# Editing an antibody Fv against a Reinekea chemotaxis protein

The starting design was an antibody Fv, a pair of heavy and light variable domains, modelled against a chemotaxis signal transduction protein from Reinekea. All structures and binding effects described here, however plausible, were computed rather than measured.

Target: MTTTTLWRVELDRPLALLEPSVVELVTDGKELRVPYCQTVLQSLLWWRGQWIPVLRTTGHSPTLLVMRALNRPDCPYIALAMAKAPQRCTVTDRAFAPALPLDAADAQSPWHQCALSAVDIESRIVPIIDPALCLNEAFLEGLVTA

Starting design: VH: QVQLQESGPGLVKPSETLSLTCTVSGFSLEDSSVHWVRQAPGKGLEWLGVIVNGEWTQYNTPFTSRLTISVDTSKNQFSLKLSSVTAADTAVYYCARMSGWSLAHWGQGTLVTVSS VL: EIVLTQSPDFQSVTPKEKVTITCRASQSVDDWLHWYQQKPDQSPKLLIKHADELESGIPSRFSGSGSGTDFTLTINSLEAEDAATYYCQQSYDWIYTFGQGTKLEIK

Residues are numbered sequentially along each chain, and those marked heavy or light belong to the binder.

Heavy Trp101, in CDR-H3, lay against a largely nonpolar target patch that included Ala95, Phe96, Val119 and Ile125. CDR-H1 and CDR-H2 also met target Ile125, and CDR-H2 reached the loop around target Pro101. Heavy Asp31 formed a salt bridge with target Arg124, while light Asp31, Asp52 and Glu53 gathered around target Arg94.

Each round tested one edit against the reference, meaning the best design so far.

## Round 1: heavy Ser99 to Arg

Following the edit of heavy Ser99 to Arg, the complex showed impaired predicted binding. The serine had hydrogen-bonded to target Ser123, whereas the arginine variant could not be placed reliably. A long, charged side chain may have been too much for a site suited to a small hydroxyl group. Serine stayed.

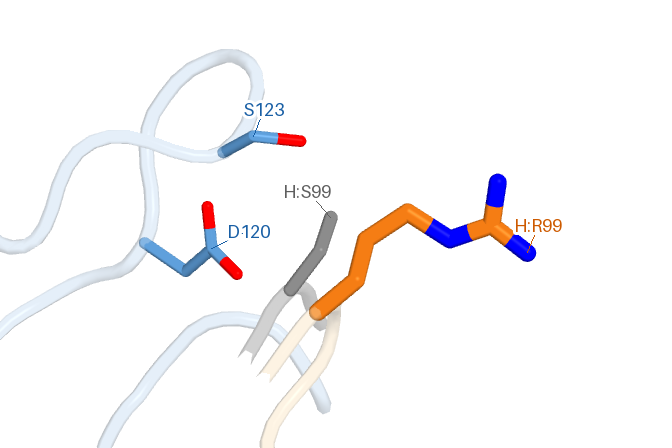
Heavy Ser99 to Arg beside target Asp120 and Ser123, with the old side chain gray, the new one orange and target residues blue. Dashes in these pictures mark polar contacts in a single prediction; only those that persist from model to model count as bonds in the text.

## Round 2: heavy Trp101 to Tyr

Relative to the reference, the heavy Trp101 to Tyr variant was predicted to bind worse. Tryptophan had covered the nonpolar patch and hydrogen-bonded to the backbone of target Ala95. No dependable arrangement emerged for tyrosine, whose smaller ring presumably could not reproduce that combination. The edit was dropped.

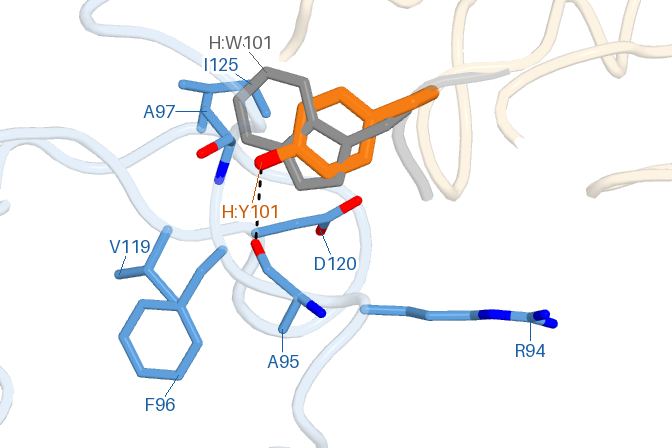
Heavy Trp101 to Tyr, with target Ala95, Phe96, Val119 and Ile125.

## Round 3: heavy Trp56 to Leu

For heavy Trp56 to Leu, the call was that predicted binding went up sharply. Tryptophan had rested against target Leu100, Pro101, His112 and Pro127. Leucine kept His112 but otherwise met target Leu102 and Ala107.

Its neighbors changed partners too. Heavy Asn53 gained packing and a hydrogen bond with target His112, while heavy Glu55 lost its salt bridge to target Arg13 and bonded to the backbone of target Gln108. A smaller but still hydrophobic side chain may have let CDR-H2 settle more comfortably. This variant became the reference.

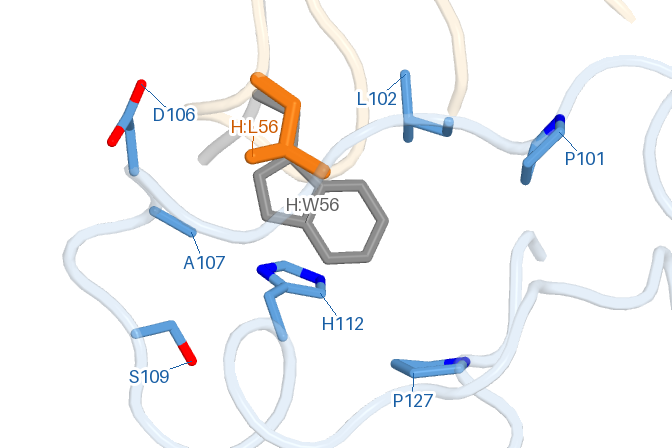
Heavy Trp56 to Leu, with target Pro101, Leu102, Ala107, His112 and Pro127.

## Round 4: light Trp94 to Leu

According to the prediction, the light Trp94 to Leu variant bound the target worse than the reference. The tryptophan had by now been lying against target Pro101 and Leu102, whereas leucine touched target Ala99, Leu100 and Pro101. Heavy Glu55 also exchanged its bonds to the backbone of target Gln108 and Ser109 for a bond to the Ser109 side chain and the Arg13 salt bridge. The broad indole perhaps fitted this loop better, and it was retained.

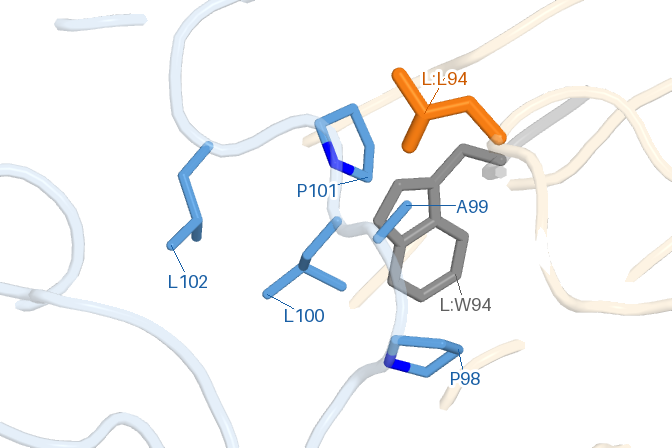
Light Trp94 to Leu along the target loop from Pro98 to Leu102.

## Round 5: heavy Asp31 to Ile

Once heavy Asp31 was changed to Ile, binding was expected to fall far below that of the reference. Aspartate had packed and formed a salt bridge with target Arg124, while its main chain hydrogen-bonded to that of target Ile125. The variant's placement was uncertain, but isoleucine cannot pair with a positive charge, which is a likely reason for the loss. Aspartate remained.

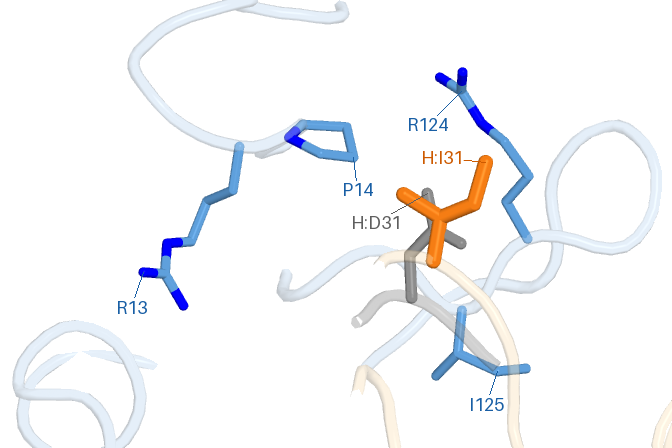
Heavy Asp31 to Ile, with target Arg13, Pro14, Arg124 and Ile125.

## Round 6: light Asp52 to Asn

After the edit of light Asp52 to Asn, the modelled complex showed greatly impaired binding. Aspartate had formed a salt bridge with target Arg94, and the variant gave no trustworthy structure. Asparagine has nearly the same shape but is neutral, so the charge was probably what mattered. The reference stood.

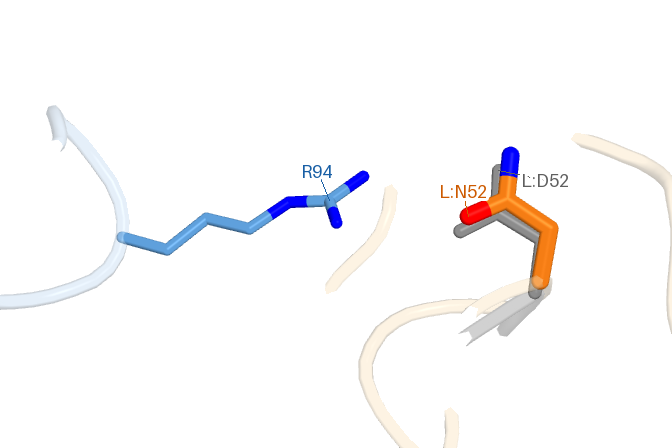
Light Asp52 to Asn beside target Arg94.

## Round 7: heavy Ser33 to Ile

Compared with the reference, the heavy Ser33 to Ile variant was predicted to bind far worse. Serine had only grazed target Ile125, and the isoleucine variant could not be positioned with confidence. A hydrophobic neighbor can make a larger nonpolar residue look attractive, but there may have been no room for a branched side chain. The edit was set aside.

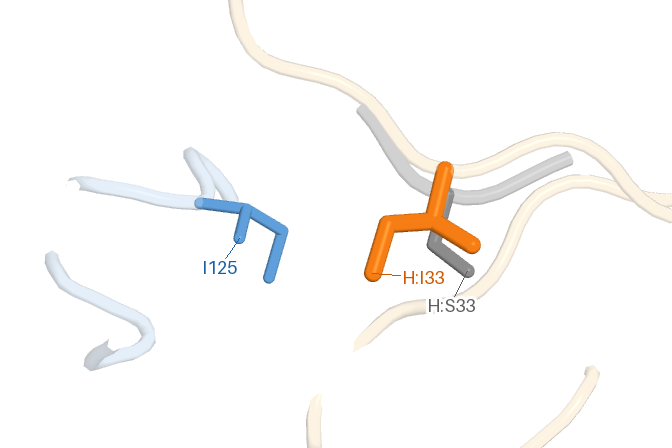
Heavy Ser33 to Ile beside target Ile125.

## Round 8: light Glu53 to Leu

The call for light Glu53 to Leu was a steep drop in computed binding. Glutamate had both leaned against target Arg94 and paired with its charge. The leucine variant's contacts could not be established, although a hydrocarbon side chain could at best have replaced the packing. That pointed to the salt bridge as the important part, and glutamate was kept.

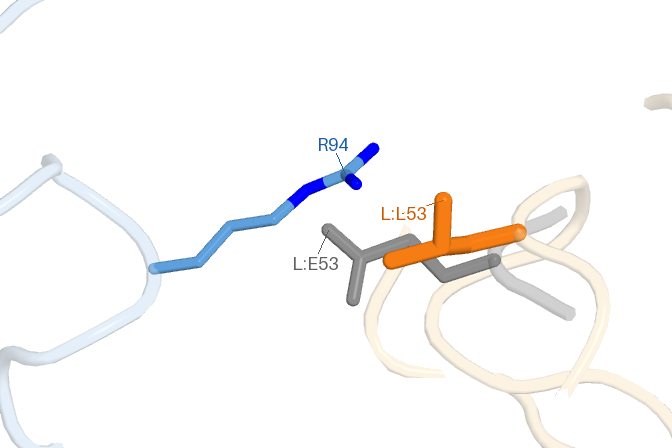
Light Glu53 to Leu beside target Arg94.

## Round 9: heavy Arg97 to Ser

In the prediction, the heavy Arg97 to Ser variant bound less well than the reference. Arginine had hydrogen-bonded to the backbone of target Ser123, while serine made no consistent contact with the target. It was probably too short to span the gap, and the edit was not carried forward.

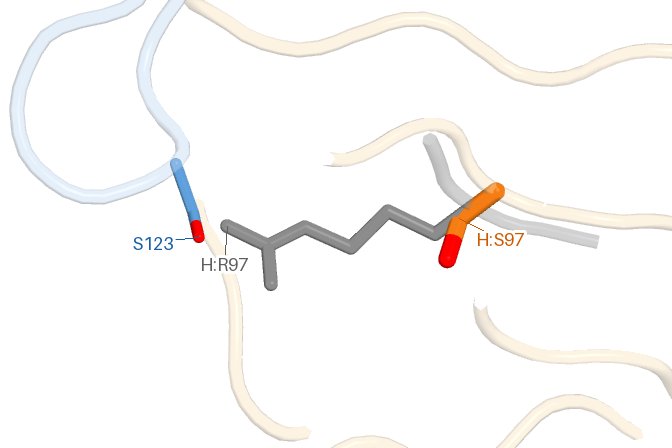
Heavy Arg97 to Ser, with target Ser123.

## Round 10: heavy Leu56 to Ser

With heavy Leu56 changed to Ser, binding was expected to decrease relative to the reference. Leucine had touched target Leu102, Ala107 and His112, but serine reached only Leu102. Heavy Asn53 lost its hold on target His112, and heavy Glu55 left the backbone of target Gln108 to pair again with target Arg13. Together with round 3, this suggested that the site needed a moderate amount of hydrophobic bulk. Leucine stayed.

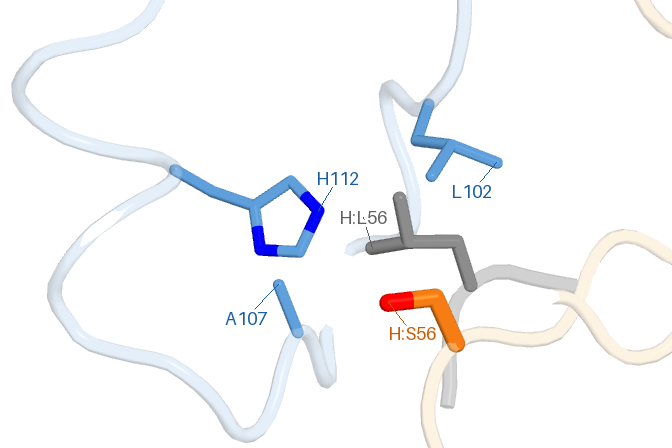
Heavy Leu56 to Ser, with target Leu102, Ala107 and His112.

## Round 11: heavy Ser33 to Gly

Following the edit of heavy Ser33 to Gly, the complex showed improved predicted binding. Glycine, like serine, only brushed target Ile125, and the new contacts appeared elsewhere. Heavy Met98 came to rest against that same isoleucine, and light Trp94 hydrogen-bonded to the backbone of target Leu100. Removing the side chain may have allowed a closer approach, consistent with the crowding inferred in round 7. This variant became the reference.

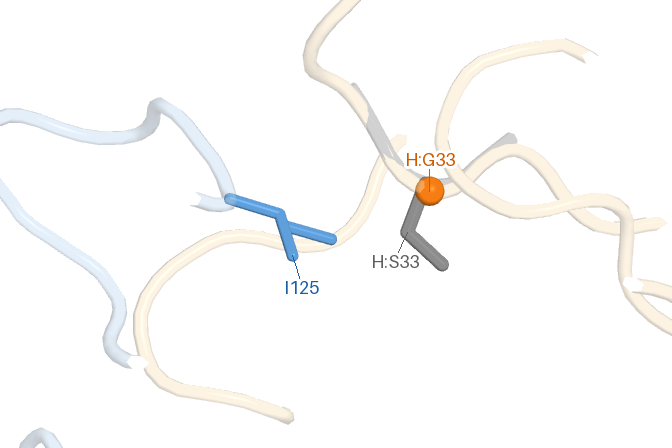
Heavy Ser33 to Gly beside target Ile125.

## Round 12: heavy Glu30 to Asp

Relative to the reference, the heavy Glu30 to Asp variant was predicted to bind about the same. Both residues hydrogen-bonded to target Arg13 through their own backbone, which may explain why shortening the acidic side chain mattered little. Heavy Glu55 lost its packing against target Ser109 at no evident cost. The reference was unchanged.

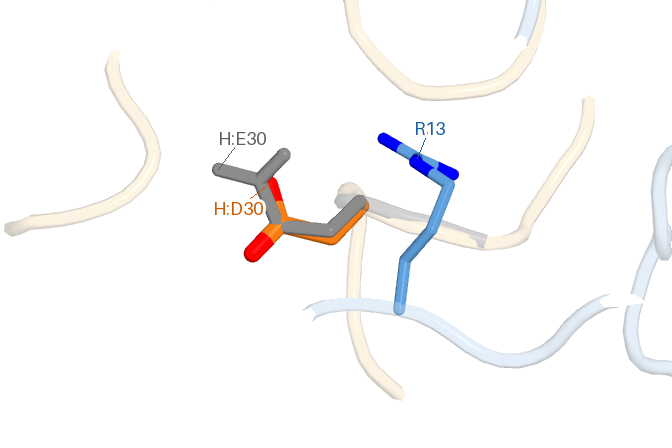
Heavy Glu30 to Asp beside target Arg13.

## Round 13: heavy Trp101 to Ile

For heavy Trp101 to Ile, predicted binding was down by a wide margin. In the reference, tryptophan had hydrogen-bonded to the backbone of target Arg94, Ala95 and Phe96, and spread across target Ala95 through Pro98, Ala118 through Asp120, and Ile125. The variant yielded no reliable binding arrangement. Isoleucine has neither a flat ring nor a side-chain hydrogen-bond donor, so it plausibly preserved even less of this fit than tyrosine had. Tryptophan remained.

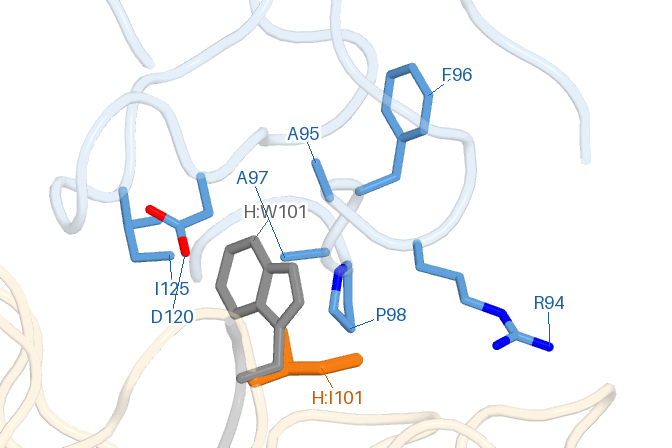
Heavy Trp101 to Ile, with target Arg94 through Pro98, Asp120 and Ile125.

## Round 14: heavy Glu30 to Ile

According to the prediction, the heavy Glu30 to Ile variant bound the target better than the reference. Its backbone hydrogen bond to target Arg13 persisted. Light Trp94 gained packing against target Ala99, while heavy Glu55 stopped packing against target Ser109 and heavy Trp101 lost its bond to the backbone of target Arg94. These mixed changes did not explain the gain. The edit was carried forward.

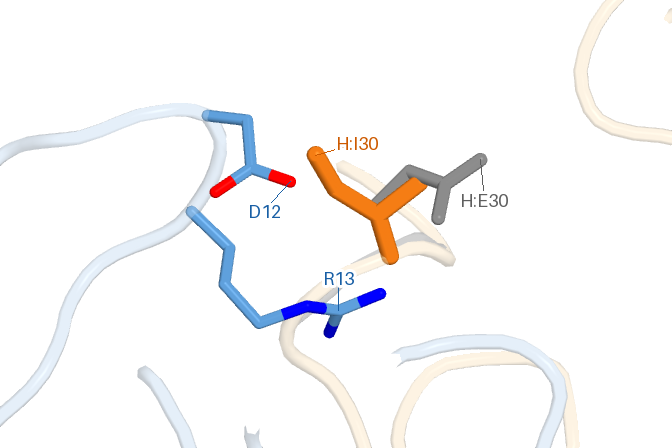
Heavy Glu30 to Ile, with target Asp12 and Arg13.

## The final design

The best design overall combined heavy Glu30 to Ile, heavy Ser33 to Gly and heavy Trp56 to Leu. It was predicted to bind far better than the starting design, and its interface was modelled with confidence.

Final design: VH: QVQLQESGPGLVKPSETLSLTCTVSGFSLIDSGVHWVRQAPGKGLEWLGVIVNGELTQYNTPFTSRLTISVDTSKNQFSLKLSSVTAADTAVYYCARMSGWSLAHWGQGTLVTVSS VL: EIVLTQSPDFQSVTPKEKVTITCRASQSVDDWLHWYQQKPDQSPKLLIKHADELESGIPSRFSGSGSGTDFTLTINSLEAEDAATYYCQQSYDWIYTFGQGTKLEIK

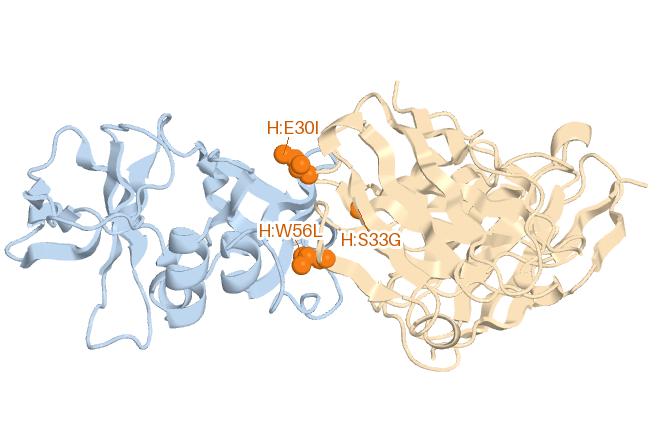
The whole final complex, with the target pale blue, the binder pale orange and the side chains that differ from the start as orange spheres.

## What this target wants from a binder

The predictions favored tryptophan at heavy 101, covering the patch around target Phe96 and Ile125, and acids facing the target's Arg124 and Arg94: heavy Asp31 for the former, light Asp52 and Glu53 for the latter. Removing any of these charges carried a large predicted penalty.

Around target Leu102, they favored a medium hydrophobic side chain, leucine, at heavy 56 and the broad ring of light Trp94. Near target Ser123, they preferred the long reach of heavy Arg97 and the small polar side chain of heavy Ser99. Glycine did best at heavy 33, and isoleucine outranked the acids at heavy 30 for reasons that remained unclear.

On this computed evidence, a binder should avoid neutralizing the salt-bridging acids, shrinking heavy Trp101, heavy Arg97 or light Trp94, adding bulk at heavy 33 or 99, and going very large or small and polar at heavy 56.